Nanobody recognition of an N-acetyltransferase family protein

The target is an N-acetyltransferase family protein from Alphaproteobacteria, and the binder is a nanobody (VHH).

Target sequence: MTFQIRDATPSDAAAILPIFNQAVLETTAVWSDQPSDLASREEWIHTRVSKNLPVLVCEAEGAILGYAALSDFRPLDGYRSTKENSVFVDITQHRRGIGRALMTVLLQRARQIEAHAVVAAIDSTNAASISLHGSFGFAEVGRLPQVGQKFGSWLDLIYMQKLL

Starting nanobody sequence: QVQLAETGGGLVQPGGARTLSCAASESISSINFMGWYRQAPGKPRELVAEITIDGGKDYGDSLKGRFTISRDNAANTVNLQMNNLAPEDTALYYCNAAILKNGVFDEYWGQGTQVTVSS

The site on the target comprises the N-terminal Met1 and the strand from Thr2 to Ile5, the loop residues Arg96 and Gly97, and two helical stretches. One bears Arg100, Ala101, Thr104 and Val105, and the other Ser131, Leu132, Ser135 and Phe136. Numbering runs sequentially along each chain and follows no antibody scheme.

No experiment stands behind the structures or binding outcomes described here; all are computed predictions. Each candidate is made from the best design so far, called the reference, and is compared with it.

1. The candidate has glutamate in place of Phe33, in CDR1. The starting nanobody cannot be placed reliably on the target, so the phenylalanine has no assignable partners. The candidate scores below the reference and is set aside. Its own placement is just as uncertain, and contacts cannot explain why a carboxylate fares worse than the aromatic ring.

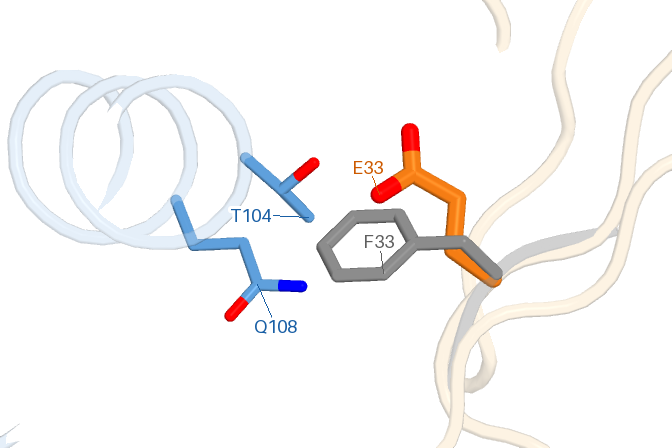
Glutamate (orange) in place of binder Phe33 (gray), with target Thr104 and Gln108 in blue and the old binder laid onto the new pose. The close-ups each come from a single predicted structure, whose polar contacts are dashed; the text follows the consensus of the predictions, so the two can differ.

2. Leucine stands in place of both Phe33 and the CDR3 residue Phe105, neither of which has defined contacts. The pair is predicted to impair binding, so the starting design remains the reference. Again no dependable complex emerges. Leucine is hydrophobic but lacks a broad, flat ring, which may matter at either position.

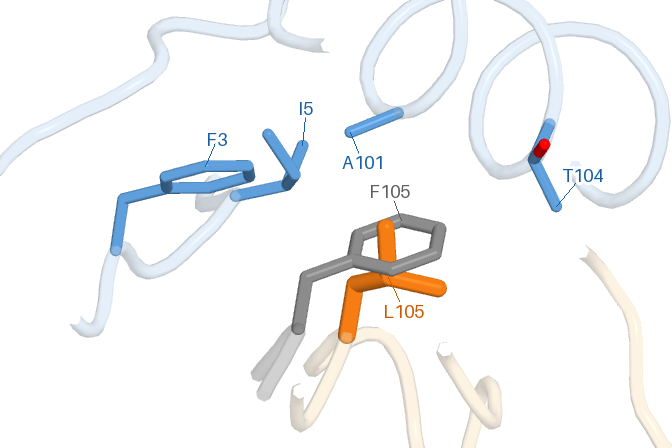
Leucine in place of binder Phe105, with target Phe3, Ile5, Ala101 and Thr104.

3. Glutamate in place of Asp106 lengthens an acidic CDR3 side chain whose partners are undefined. The candidate scores about level with the reference and is not adopted. The glutamate makes no persistent contact with the target, which may be why the extra methylene group counts for little.

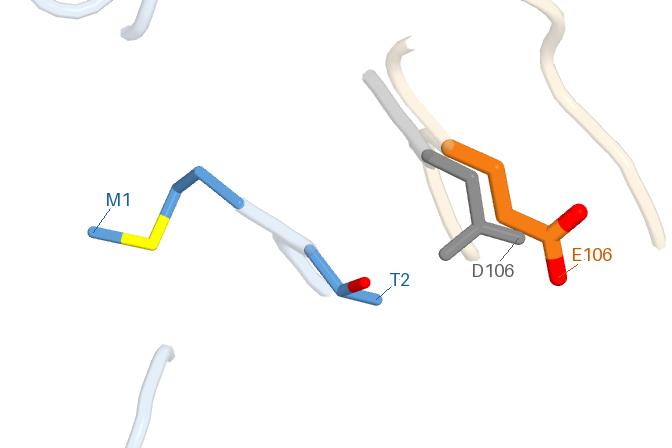
Glutamate in place of binder Asp106, with target Met1 and Thr2.

4. Tyrosine in place of Phe33 is combined with threonine in place of Glu107, in CDR3. Neither original residue has established contacts. This candidate scores below the reference, which stays as it is. The replacements add a ring hydroxyl and remove a negative charge, but without a trustworthy model of the complex the loss cannot be traced to either.

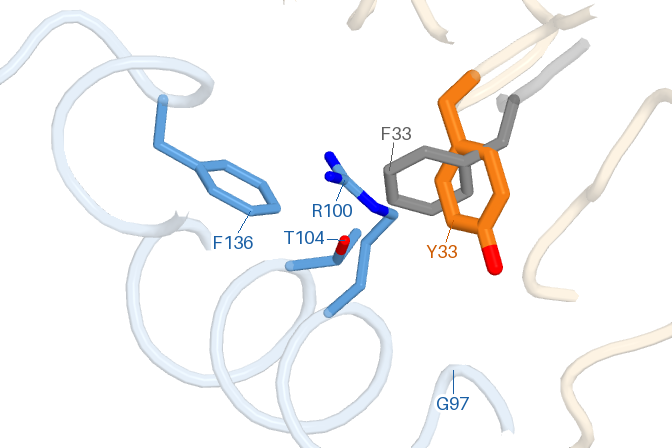
Tyrosine in place of binder Phe33, with target Gly97, Arg100, Thr104 and Phe136.

5. CDR3 receives isoleucine in place of Leu100 and tyrosine in place of Phe105, both at positions with no defined partners. The candidate scores far above the reference and takes over that role. The binder now has a definite placement, with its Ile100 resting against target Ala101 and Thr104. Its Tyr105 forms a main-chain hydrogen bond with the backbone of target Phe3, packs against Phe3, Gly97 and Ala101, and hydrogen-bonds to Arg100. Tyrosine plausibly suits this spot because its ring covers the surface between strand and helix while its hydroxyl offers a polar partner. The two replacements arrive together, however, so their shares of the gain are unknown.

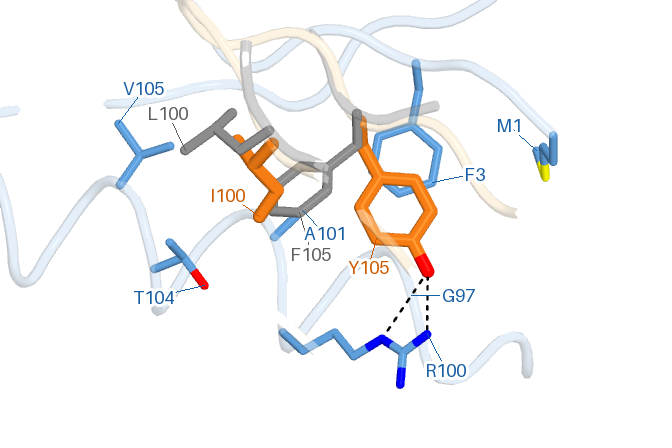
Tyrosine in place of binder Phe105 and isoleucine in place of Leu100, with target Phe3, Gly97, Arg100, Ala101 and Thr104.

6. Threonine is put in place of Asp106, which in the new reference hydrogen-bonds to target Thr2. Predicted binding is essentially unchanged, and aspartate stays. The threonine only grazes target Met1 and Thr2, and a salt bridge between binder Asp58 and target Arg96 also disappears. These polar links seem to bring little net benefit, perhaps because water can satisfy the same groups.

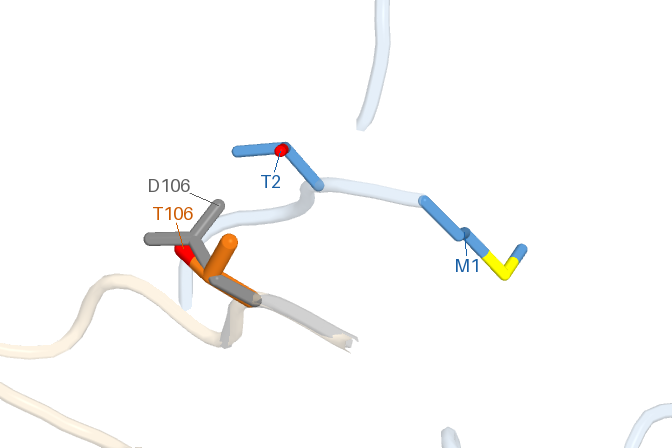
Threonine in place of binder Asp106, with target Met1 and Thr2.

7. The candidate carries leucine in place of Gly103, a CDR3 residue whose backbone hydrogen-bonds to that of target Ile5. The replacement is predicted to improve binding and is carried forward. Leucine preserves the backbone bond and adds packing against target Val105. As this is the only replacement, the gain belongs to it, and the likely cause is burial of a nonpolar surface that glycine cannot reach.

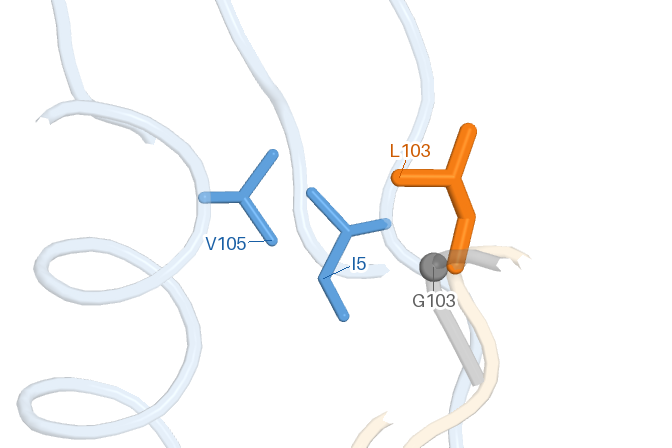
Leucine in place of binder Gly103, with target Ile5 and Val105.

8. Three replacements come together: proline in place of Thr52 in CDR2, and leucine in place of Ala98 and tryptophan in place of Glu107 in CDR3. In the reference, Thr52 lies against target Ser135 and Ala98 brushes target Arg100. Binder Glu107 has a backbone hydrogen bond and packing with target Met1, plus a salt bridge to Arg100. The candidate scores far below the reference and is dropped. It has no reliable placement on the target. Proline may distort CDR2, or the two larger side chains may crowd the area around target Arg100, but these causes cannot be separated.

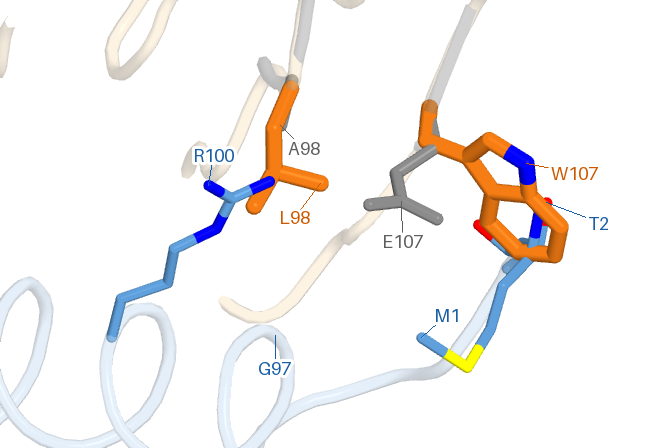
Tryptophan in place of binder Glu107 and leucine in place of Ala98, laid onto the earlier design's pose, with target Met1, Thr2, Gly97 and Arg100.

9. Glutamine in place of Ala98 accompanies proline in place of Tyr105. The alanine makes only slight contact with target Arg100, whereas the tyrosine engages target Phe3, Gly97, Ala101 and Arg100. The combination is predicted to impair binding severely, and the reference stands. The model no longer settles on a complex. Proline lacks both the aromatic ring and a backbone NH, making it a likely misfit beside a strand, although the glutamine may contribute.

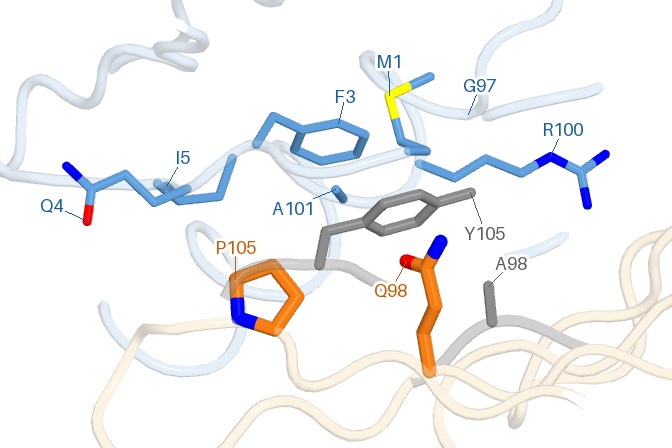
Proline in place of binder Tyr105 and glutamine in place of Ala98, with target Phe3, Gly97, Arg100 and Ala101 among the residues drawn.

10. This candidate has alanine in place of Lys57, arginine in place of Lys101 and phenylalanine in place of Tyr105. Binder Lys57, in CDR2, just reaches target Ser135, and Lys101, in CDR3, has no lasting partner. The tyrosine packs between strand and helix and hydrogen-bonds to target Arg100. The candidate scores far below the reference and is discarded. Its position on the target is unresolved. Since the lysines touch so little, suspicion falls on the lost tyrosine hydroxyl. That reading fits the uncertain placement of the starting design, which also has phenylalanine here, but the hydroxyl is not tested alone.

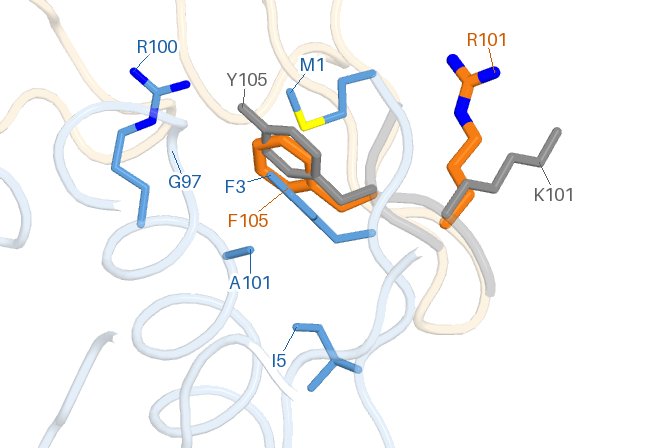
Phenylalanine in place of binder Tyr105 and arginine in place of Lys101, with target Phe3, Ile5, Gly97, Arg100 and Ala101.

11. The replacements are asparagine in place of Thr52, isoleucine in place of Asp58 and aspartate in place of Glu107. Binder Thr52 rests on target Ser135, while Asp58, also in CDR2, forms a salt bridge with target Arg96 and a hydrogen bond with Ser131. Binder Glu107 holds target Met1 and Arg100. Together the three are predicted to improve binding greatly, and the candidate becomes the reference. Its Asn52 hydrogen-bonds to the backbone of target Ser135, and its Ile58 lies across target Ser131, Leu132 and Ser135. Binder Asp107 keeps the contacts with target Met1 and adds a hydrogen bond to that residue's backbone. The salt bridges from binder positions 58 and 107 are gone, as is one between binder Glu50 and target Arg96. Packing on the helix and bonding to the backbone may outweigh those ion pairs, though this candidate alone credits no single replacement.

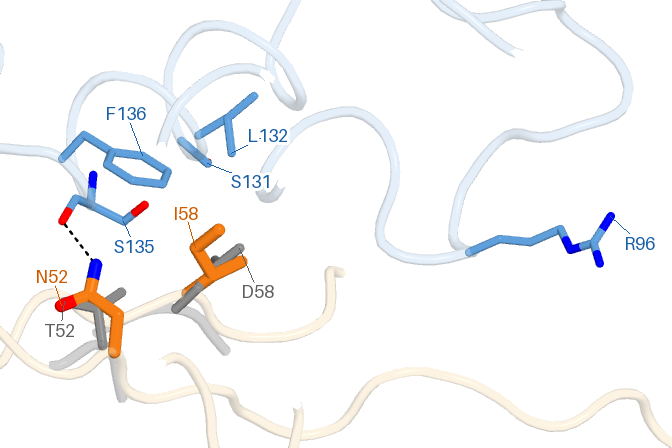
Isoleucine in place of binder Asp58 and asparagine in place of Thr52, with target Arg96, Ser131, Leu132, Ser135 and Phe136.

12. Isoleucine in place of Phe33 is joined by histidine in place of Tyr105 and threonine in place of Asp106. In the reference, Phe33 packs against target Arg100 and Phe136, Tyr105 spans the target's strand and helix, and Asp106 touches and hydrogen-bonds to target Thr2. The candidate scores far below the reference, and none of the three is kept. The isoleucine retains target Arg100 but loses Phe136. The histidine keeps its contacts with target Phe3 and Ala101 but gives up Gly97 and the bond to Arg100. The threonine scarcely meets target Met1 and Thr2, and binder Asp107 loses its added bond to Met1. Because that threonine is neutral on its own in candidate 6, the shorter reach at binder positions 33 and 105 is the likelier cause.

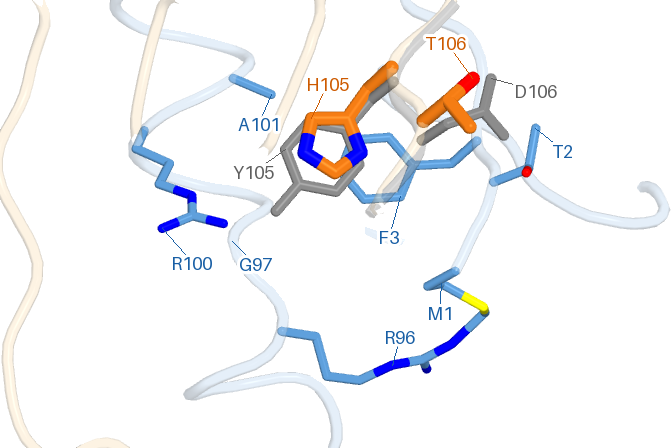
Histidine in place of binder Tyr105 and threonine in place of Asp106, with target Met1, Thr2, Phe3, Gly97, Arg100 and Ala101.

13. Arginine stands in place of Ile58, which covers target Ser131, Leu132 and Ser135. The candidate scores on a par with the reference, and isoleucine is retained. Arginine packs against the same residues, presumably through its aliphatic stem. Its positive charge lies close to target Arg100, and binder Glu50 no longer packs against that residue. The position appears to tolerate quite different chemistry provided the helix stays covered.

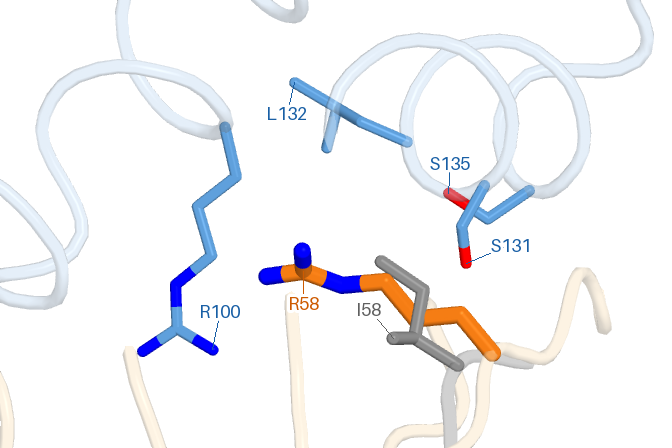
Arginine in place of binder Ile58, with target Arg100, Ser131, Leu132 and Ser135.

14. The candidate has phenylalanine in place of Ile58 and threonine in place of Leu103. The isoleucine contacts target Ser131, Leu132 and Ser135, and the leucine pairs with the backbone of target Ile5 while leaning on Val105. These replacements are predicted to impair binding greatly and are not taken up. Phenylalanine packs against target Ser131 alone. Threonine keeps the backbone pairing and gains hydrogen bonds to target Gln4 and the Ile5 backbone, but loses Val105. Both positions thus surrender nonpolar contact, for which the new hydrogen bonds apparently do not compensate. Which loss matters more is unknown.

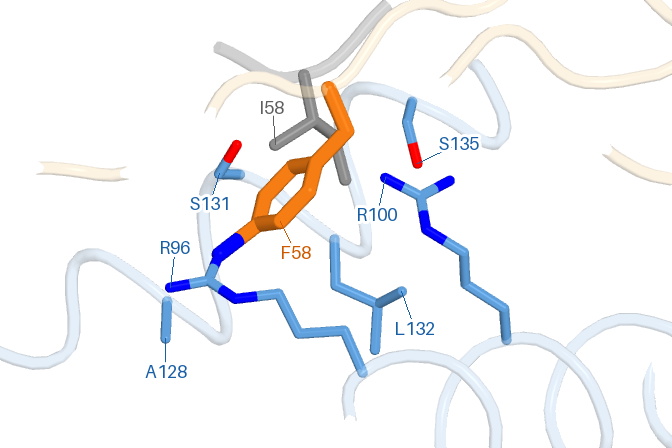
Phenylalanine in place of binder Ile58, with target Arg96, Arg100, Ala128, Ser131, Leu132 and Ser135.

15. Glutamine in place of Asn32 and arginine in place of Phe33, both in CDR1, come with isoleucine in place of Leu103. The asparagine skims target Thr104, the phenylalanine sits against target Arg100 and Phe136, and the leucine contacts target Ile5 and Val105. Scoring far below the reference, the candidate is set aside. No credible placement remains from which to read contacts. Arginine could be repelled by target Arg100, and the branching of isoleucine could fit poorly against target Val105, but both explanations are conjecture.

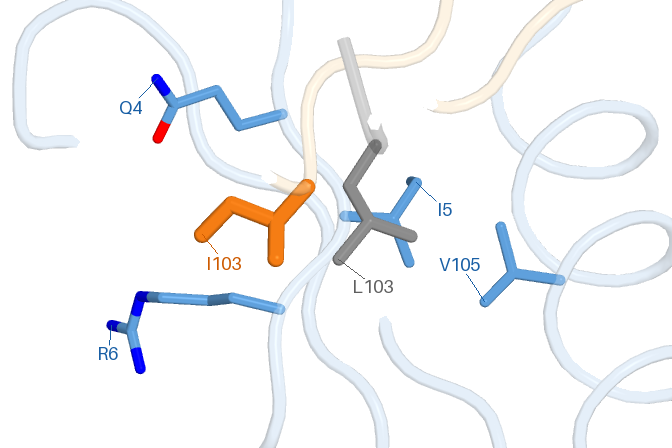
Isoleucine in place of binder Leu103, with target Gln4, Ile5, Arg6 and Val105.

16. Glutamate returns in place of Asp107, which packs against target Met1 and hydrogen-bonds to its backbone. Predicted binding hardly changes, and the reference keeps aspartate. Glutamate preserves the main-chain pairing and trades the other Met1 contacts for a salt bridge to target Arg100. The two arrangements seem about equivalent, which suggests that the gain in candidate 11 comes mainly from one or both CDR2 replacements.

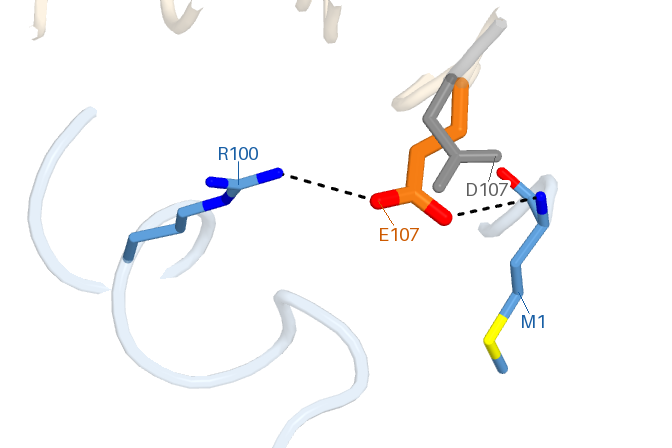
Glutamate in place of binder Asp107, with target Met1 and Arg100.

The best design overall is candidate 11, which scores far above the starting nanobody and has a confidently predicted interface. It carries Ile100 and Tyr105 from candidate 5, Leu103 from candidate 7, and its own Asn52, Ile58 and Asp107.

Final nanobody sequence: QVQLAETGGGLVQPGGARTLSCAASESISSINFMGWYRQAPGKPRELVAEINIDGGKIYGDSLKGRFTISRDNAANTVNLQMNNLAPEDTALYYCNAAIIKNLVYDDYWGQGTQVTVSS

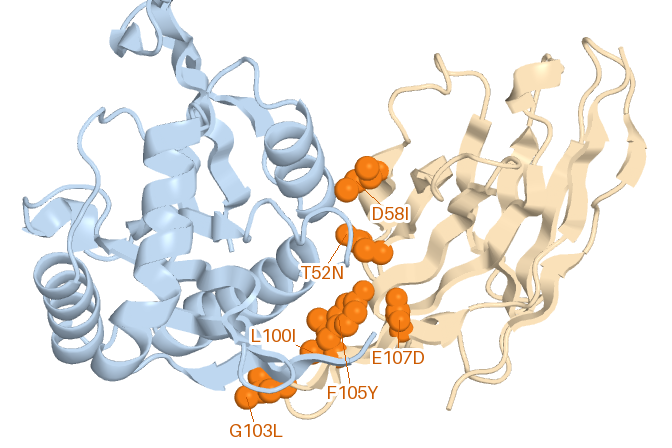
The whole final complex, with the target in pale blue, the binder in pale orange and the side chains that differ from the start as orange spheres.

The predictions favor a binder whose CDR3 runs along the target's N-terminal segment, with positions 103, 105 and 107 pairing through their backbones with target Ile5, Phe3 and Met1. Side chains from the same loop cover the neighboring helix: leucine at 103 on target Val105, isoleucine at 100 on target Ala101 and Thr104, and tyrosine at 105 reaching target Arg100. Of these, only the leucine's benefit is shown in isolation. Binder position 107 accepts either acidic residue, and position 106 accepts threonine as well as aspartate.

Outside CDR3, the favored binder keeps phenylalanine at 33 against target Arg100 and Phe136, and its Glu50 forms a salt bridge with Arg100. Asparagine at 52 bonds to the backbone of target Ser135, while isoleucine or arginine at 58 covers target Ser131, Leu132 and Ser135.

The predictions disfavor every candidate that replaces binder Phe33 or Tyr105, enlarges Ala98 or removes the acid at 107, although most of these carry other replacements too. They favor keeping the backbone pairing and well-fitted nonpolar packing, and avoiding replacements that give up that packing for extra polar contacts.